# Reshaping a minibinder, swap by swap

The target is the IrrE N-terminal-like domain-containing protein from Paucilactobacillus.

Target sequence: MDDIVIDLCNYAMKHNIGFILTKHLDSSTVAAANTESRTIIVNTNYKDKRQIPLQFAHEIGHIVNGDHSMRALYFTPSRYGIELKANITALNLLAPYYLEDKPDEYVDVDSFMEMFAVPEHLRDAAEQVLYSND

Starting binder sequence: MPSSSPKESVEALFARAAERERSGRLPEGARLVTFKDGKIVRIEEPDEDEVLIILPGAIKKLLQ

The two are predicted to dock like this:
Amino acid sequence: MDDIVIDLCNYAMKHNIGFILTKHLDSSTVAAANTESRTIIVNTNYKDKRQIPLQFAHEIGHIVNGDHSMRALYFTPSRYGIELKANITALNLLAPYYLEDKPDEYVDVDSFMEMFAVPEHLRDAAEQVLYSND
Amino acid sequence: MPSSSPKESVEALFARAAERERSGRLPEGARLVTFKDGKIVRIEEPDEDEVLIILPGAIKKLLQ
Repeated sequence: MDDIVIDLCNYAMKHNIGFILTKHLDSSTVAAANTESRTIIVNTNYKDKRQIPLQFAHEIGHIVNGDHSMRALYFTPSRYGIELKANITALNLLAPYYLEDKPDEYVDVDSFMEMFAVPEHLRDAAEQVLYSND
Repeated sequence: MPSSSPKESVEALFARAAERERSGRLPEGARLVTFKDGKIVRIEEPDEDEVLIILPGAIKKLLQ
């Protein structure tokens, strides 16, 4: 199992978030959260393995951000509303892994997006996370 | 002719997890997980039909 996924499992447990890891899903099935049960399904059979940490971190973001839904919240690269907030939370969780041991002159949003297969709709969010003005 | 188990649905997995939470059973797939100092340090890759399920109700106990 990827070390980043293990770290996300530990992060989830610290926040009282349950998780289900399985390959017994179609290869196109994205991660989903049940906000009422605080439980996340992660498809380890997902076709692009690079994106699994982003999908997991996105669903963690929904629960940590206090989002509520009567229906499962599926991973989506939407740049609006609660989905954007969840995606920003996810990118913030992943950025340290990209930045680890990386000199500032080698920080590049394209390589960050490649590492986690970040969808193009989220480029502005990824730039904000990597090039924070804080 | 290839034979494969039907893939489970996201909704069926949530229903399975809810039933397991109500019954108070141990986490599913516990053999896959290695704990050290209250943290998961390794997870083996599940086989095709395996599921790792760790639920909120069990988490506090696992961290102790």

Nothing here is measured by experiment: all structures and binding effects are computational predictions.

## F14S, E44D and L52I

With the starting binder as the template, what do F14S, E44D and L52I do?

The mutant scores below the template and is set aside. In the binder's first helix, F14 lies against target A32, A33, N34, T39 and I41, whereas serine only grazes target I41. Binder position 44 has no lasting contact in either form, and I52 holds target L21 as leucine does. Losing the aromatic ring is the likeliest cause, though it is not tested alone.

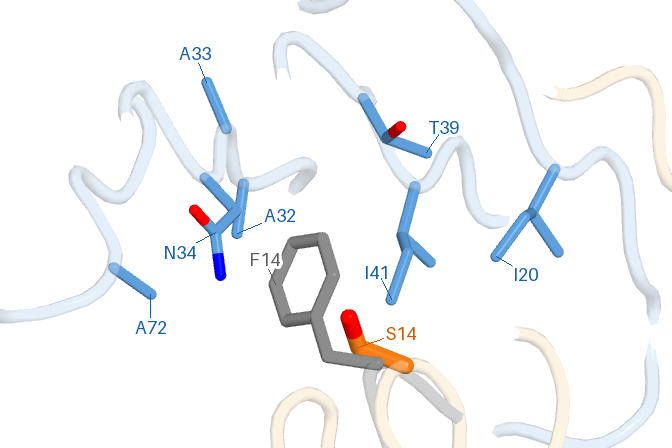
Binder swap F14S, with the old side chain gray, the new one orange, and target residues including A32, N34 and I41 blue. Throughout, dashed lines are the polar contacts of just the one model drawn; a bond that most other predictions lack is treated as absent in the text.

## L13Q, A17Q and E50L

How does a mutant with L13Q, A17Q and E50L compare?

It scores below the template, which stays. Binder L13, in the first helix, touches target L25 and I41, and glutamine keeps only the latter. Binder Q17 gains packing against target I20, while the loop at position 50 loses its backbone hydrogen bond to target T22. Polar amides may suit this greasy patch poorly, but the loop change could also matter.

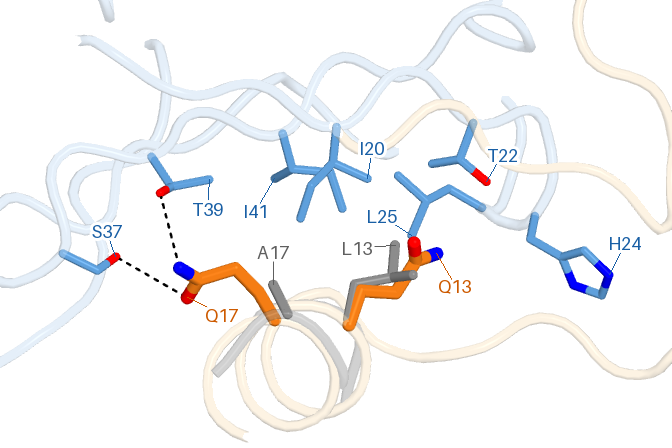
Binder swaps L13Q and A17Q near target I20, L25 and I41.

## V10L, L13G and V41E

What follows from combining V10L, L13G and V41E?

The combination scores below the template and is dropped. Binder L10 adds target T29 and A32 to valine's partners, I41 and Y74. Binder G13, however, has no side chain to cover target L25 and I41, and glycine also tends to destabilize helices. Binder position 41 only skims target I6 either way. The loss at binder position 13 is a plausible cause, though the larger L10 may carry its own cost.

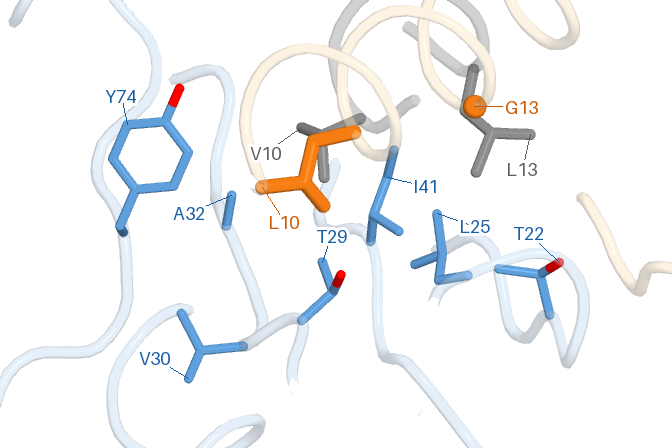
Binder swaps V10L and L13G among target L25, T29, A32, I41 and Y74.

## S5A, K7L, I53M and L63R

Where do S5A, K7L, I53M and L63R leave the design?

This mutant scores above the template and takes its place. Binder L7 retains the loop's contacts with target H24 and L25 and adds D26. In the second helix, R63 trades packing against target M13 for a hydrogen bond to its backbone, and leans on target K14. Binder M53 still covers target I20, and A5 has no regular partner. Leucine's wider contact and arginine's long reach to a backbone carbonyl may both help, but neither is isolated.

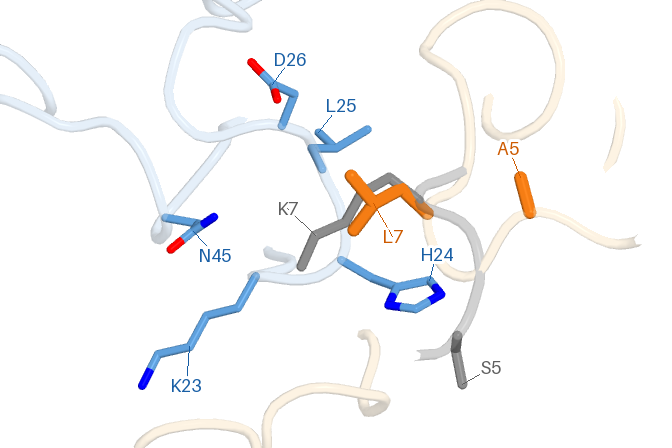
Binder swaps K7L and S5A beside target H24, L25 and D26.

## S9T

What is the effect of S9T alone?

The mutant scores about level with the template, so serine stays. Both residues merely brush target L25 from the binder's loop, suggesting that threonine's extra methyl group finds little to do.

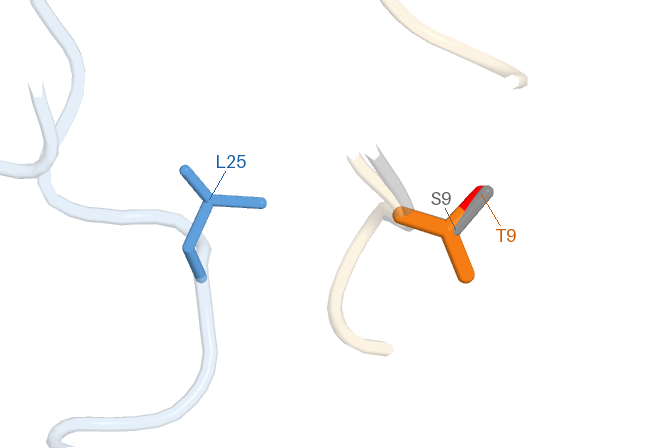
Binder swap S9T beside target L25.

## I43R, E48F and L52I

How do I43R, E48F and L52I fare together?

They score below the template and are not kept. In the binder's second strand, I43 pairs its backbone with target M1 and nestles against M1, I6 and C9. Arginine forms a salt bridge with target D2 and touches I6 and L21, but both it and binder E45 let go of target M1. The other swaps change little locally. The new charge pair seems a poor exchange for a grip on the target's first residue.

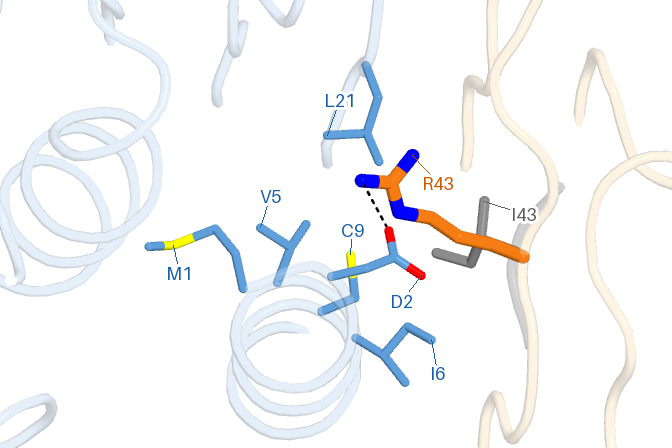
Binder swap I43R with target M1, D2, I6, C9 and L21.

## A17L, F35N, L52M and L55P

What happens with A17L, F35N, L52M and L55P?

The result scores far below the template and is discarded. Binder N35 loses phenylalanine's contact with target M13. Binder M52 shifts to target I20, giving up backbone pairing with L21, and binder I43 loses its backbone bond to target M1. Contacts do appear, from binder L17 to target T39 and from binder P55 to target M13, I17 and G18. Disrupted strand pairing probably outweighs them, perhaps because proline constrains the backbone just after the third strand.

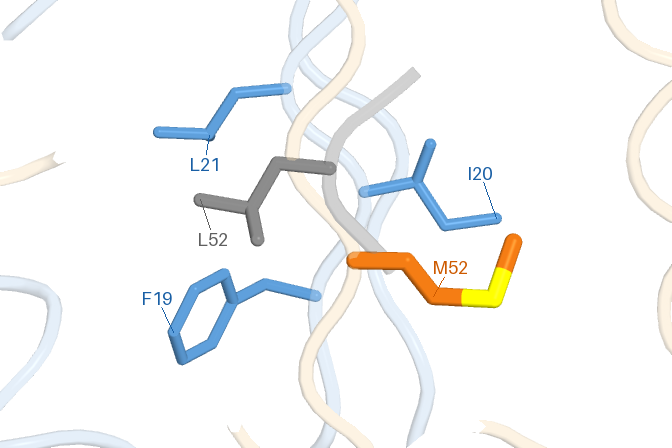
Binder swap L52M alongside target F19, I20 and L21.

## V10F

How does the design respond to V10F?

With this single swap it scores below the template, so valine remains. The ring spreads over target L25, T29, A32, I41 and Y74, yet binder E11 loses its hydrogen bond to target Y74, and binder F14 loses touch with target A32. Extra bulk here appears to displace neighbors in the helix, so a residue can touch more of the target while the design suffers.

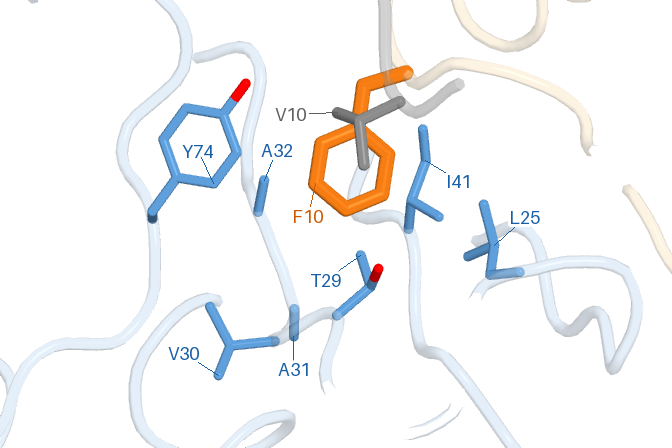
Binder swap V10F among target L25, T29, A32, I41 and Y74.

## L7K, S23A, M53I and R63L

What comes of L7K, S23A, M53I and R63L?

The mutant scores below the template, which is retained. Three of these swaps restore starting residues, while binder position 23 stays off the interface. Binder K7 makes a salt bridge with target D26 in place of leucine's packing across H24, L25 and D26. Binder L63 rests on target M13 without arginine's hydrogen bond. This supports the value of binder L7, M53 and R63 as a group, without showing which matters most.

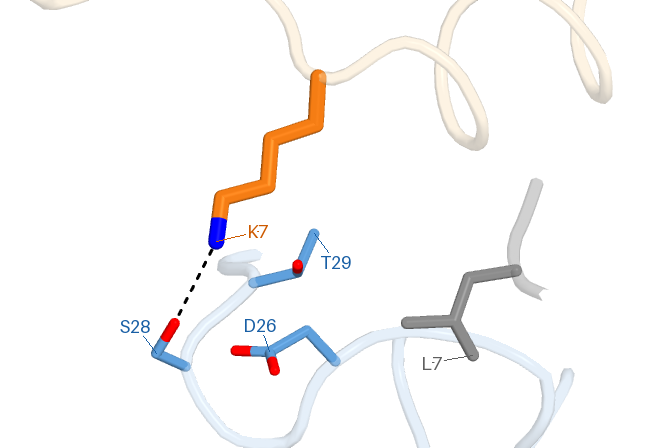
Binder swap L7K near target D26, S28 and T29, with the old binder overlaid on the new pose.

## K39N

Where does K39N land?

It scores roughly even with the template and is not adopted. Asparagine, in the second strand, makes fuller contact with target N10 than lysine does. The binder's second helix also gains contacts, while binder E45 releases target M1, so gains and losses may cancel.

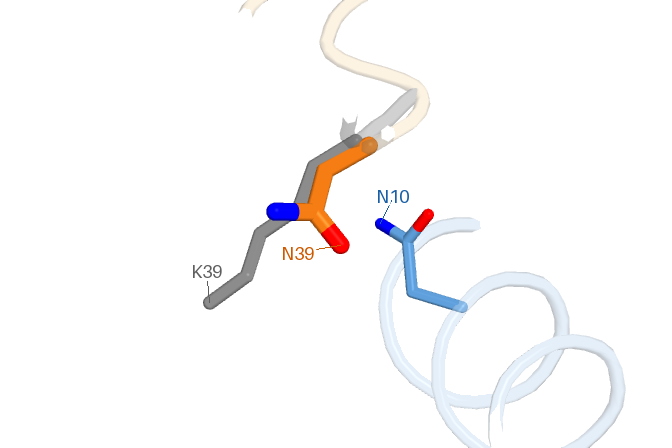
Binder swap K39N beside target N10.

## P46A

What does P46A do to the design?

The two designs score about the same, and the template keeps proline. Binder A46 makes a backbone hydrogen bond to target K23, while neighboring E45 stops resting against target M1. This loop seems to tolerate the loss of proline's rigidity without profiting from it.

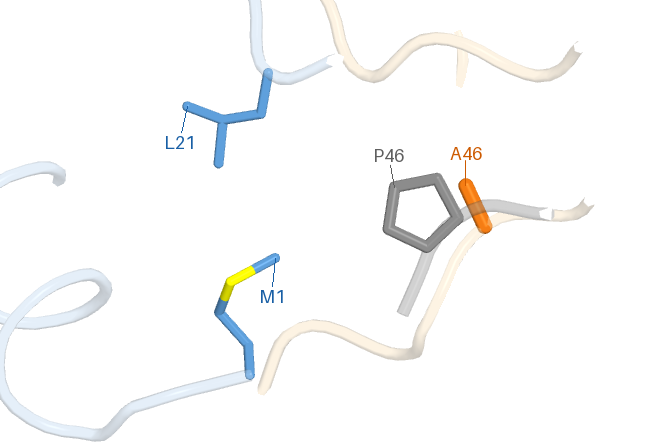
Binder swap P46A near target M1 and L21.

## E45D, L52I, I54V and I59V

How does the set E45D, L52I, I54V and I59V compare?

It scores below the template and is left behind. The shorter binder D45 loses the hydrogen bond to the backbone of target M1. Binder I52 stays paired with the backbone of target L21 but no longer packs against that residue. Both valines preserve the existing contacts, and binder V54 adds target M13. Even conservative swaps alter reach and shape, and the losses at positions 45 and 52 are the likelier causes.

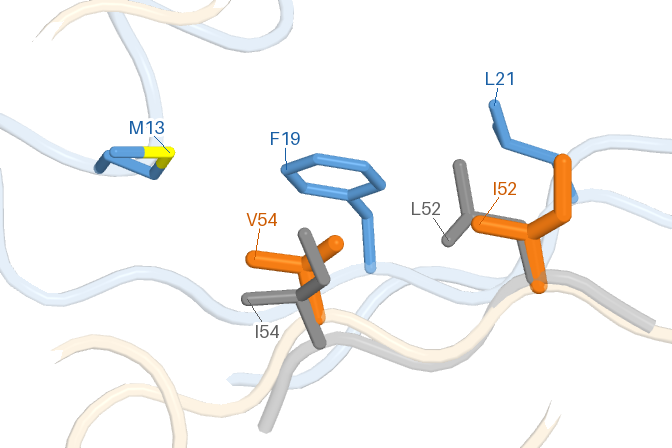
Binder swaps I54V and L52I with target M13, F19 and L21.

## E8L

What is the effect of E8L alone?

Leucine scores above the template, and this mutant becomes the new one. Either residue at binder position 8 lies against target H24 and pairs with its backbone, while binder V10 now gains contact with target I41. A compact nonpolar side chain may sit better against the histidine ring than glutamate does, although the contacts at this position show no difference.

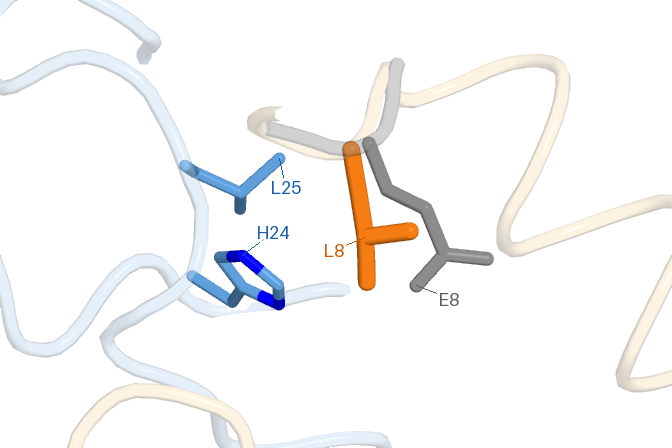
Binder swap E8L beside target H24 and L25.

## I40M, I43E and M53E

What happens when I40M, I43E and M53E come together?

The mutant scores far below the template, so none carries forward. Binder E43 loses isoleucine's hold on target M1 and I6, backbone bond included. Binder M40 moves from target I6 and M13 to C9 and F19, keeping its bond to N10. Binder E53 still meets target I20, but now brings a charge to it. Carboxylates are costly to bury against nonpolar surfaces, which may explain much of the drop.

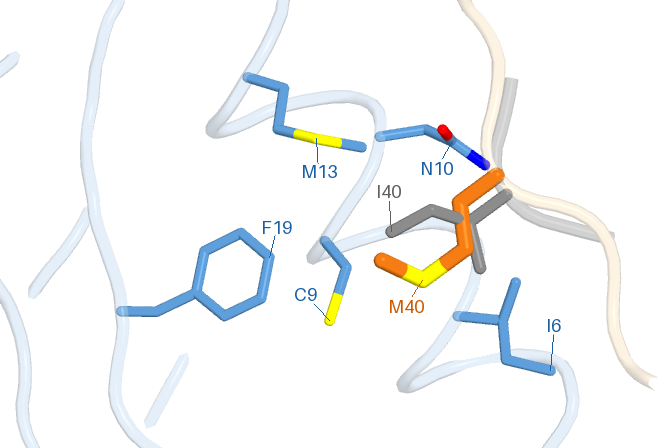
Binder swap I40M among target I6, C9, N10, M13 and F19.

## A5N, S9T and D47E

How do A5N, S9T and D47E fare?

Together they score above the template, and all three carry forward. Binder N5, T9 and E47 only graze target H24, L25 and K23, respectively. Binder E48 gains a backbone hydrogen bond to target H24, but that bond also appears in the first three mutants, which score below their template. S9T alone is neutral on an earlier template, and the contacts leave this gain largely unexplained.

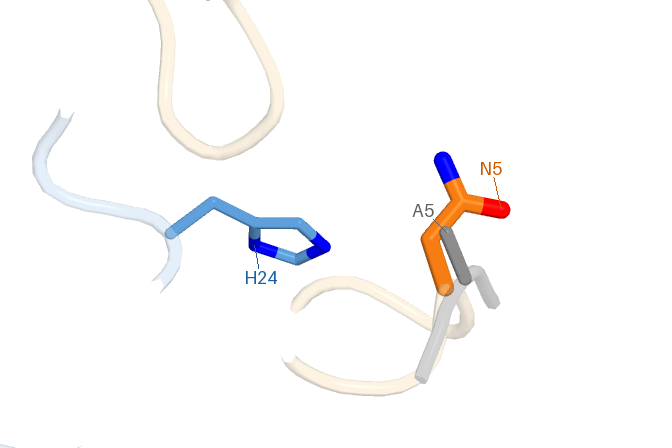
Binder swap A5N beside target H24.

## L8Y

Where does L8Y leave the design?

Tyrosine scores below the template, and leucine stays. Binder Y8 still touches target H24 but loses the backbone pairing. Binder P6 also loses its bond to that histidine, and binder L7 comes away from target H24 and L25. The bulky ring seems to disturb the seating of the surrounding loop.

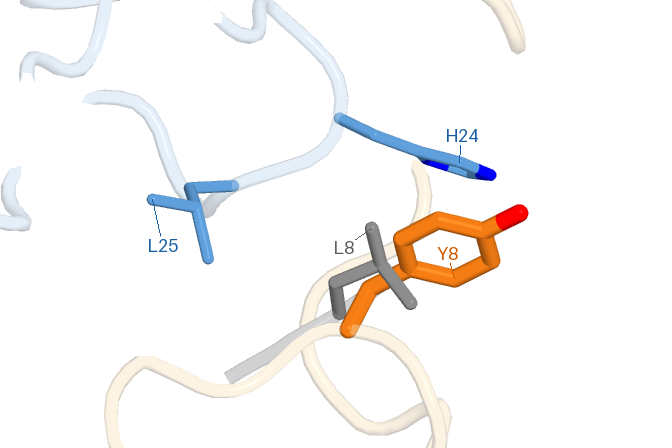
Binder swap L8Y beside target H24 and L25.

## L8Q, E11Y, P46K and E47Y

What follows from L8Q, E11Y, P46K and E47Y?

This mutant scores far below the template and is set aside. Binder Q8 leaves target H24, binder Y11 lacks glutamate's hydrogen bond to target Y74, and binder K46 loses the backbone bond that the template's proline makes to target K23. Binder Y47 only skims target H24. With binder P6 and L7 also losing contacts, the cause may be a loosening of both loops, which cannot be assigned to one swap.

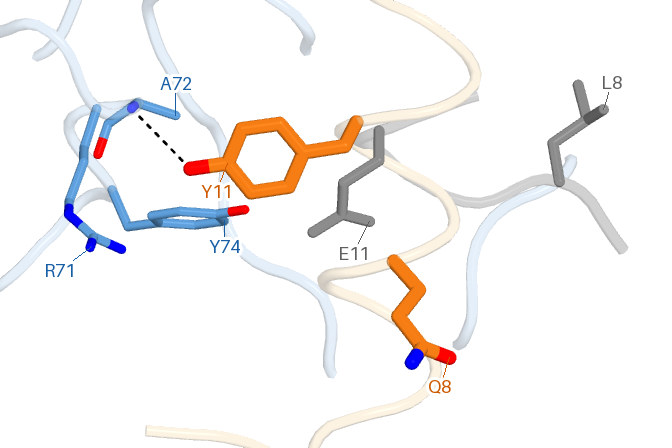
Binder swaps L8Q and E11Y with target R71, A72 and Y74, the old binder overlaid on the new pose.

## The design with S5N, K7L, E8L, S9T, D47E, I53M and L63R

The best design overall is the template reached with A5N, S9T and D47E. It scores far above the starting binder, and its interface is predicted with confidence.

Final binder sequence: MPSSNPLLTVEALFARAAERERSGRLPEGARLVTFKDGKIVRIEEPEEDEVLMILPGAIKKLRQ

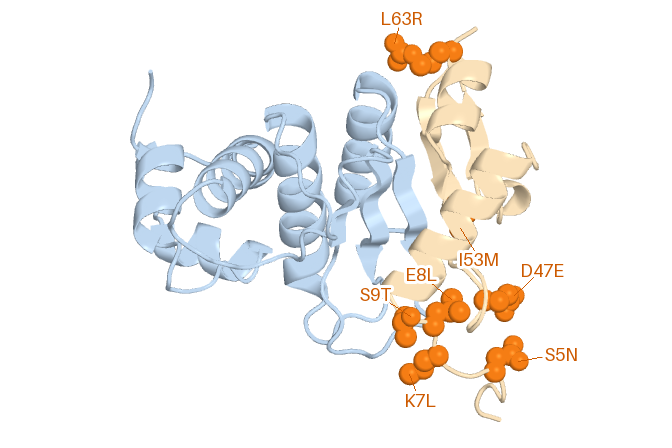
The whole final complex, with the target pale blue, the binder pale orange, and side chains that differ from the start as orange spheres.

## What this target wants from a binder

Along target H24, L25 and D26, the predictions favor leucines at binder positions 7 and 8, with the backbones of binder P6 and L8 bonded to the histidine. Position 8 has the clearest evidence, since single swaps place leucine above both glutamate and tyrosine.

In the binder's first helix, they favor a compact V10, a nonpolar L13 and an aromatic F14 around target I41, with binder E11 bonded to target Y74. Phenylalanine at position 10 is disfavored, as are mutants that strip the large side chains from 13 or 14.

Elsewhere the evidence comes mainly from grouped swaps. Favored designs pair the backbones of binder I43, L52 and I54 with target M1, L21 and F19, respectively, and keep binder E45 within reach of target M1. Nonpolar binder F35, I40 and I59 surround target M13, binder M53 covers target I20, and binder R63 bonds to the backbone of target M13 and K14. The predictions argue against charges at binder positions 43 and 53, and against gaining side-chain contacts at the expense of backbone pairing.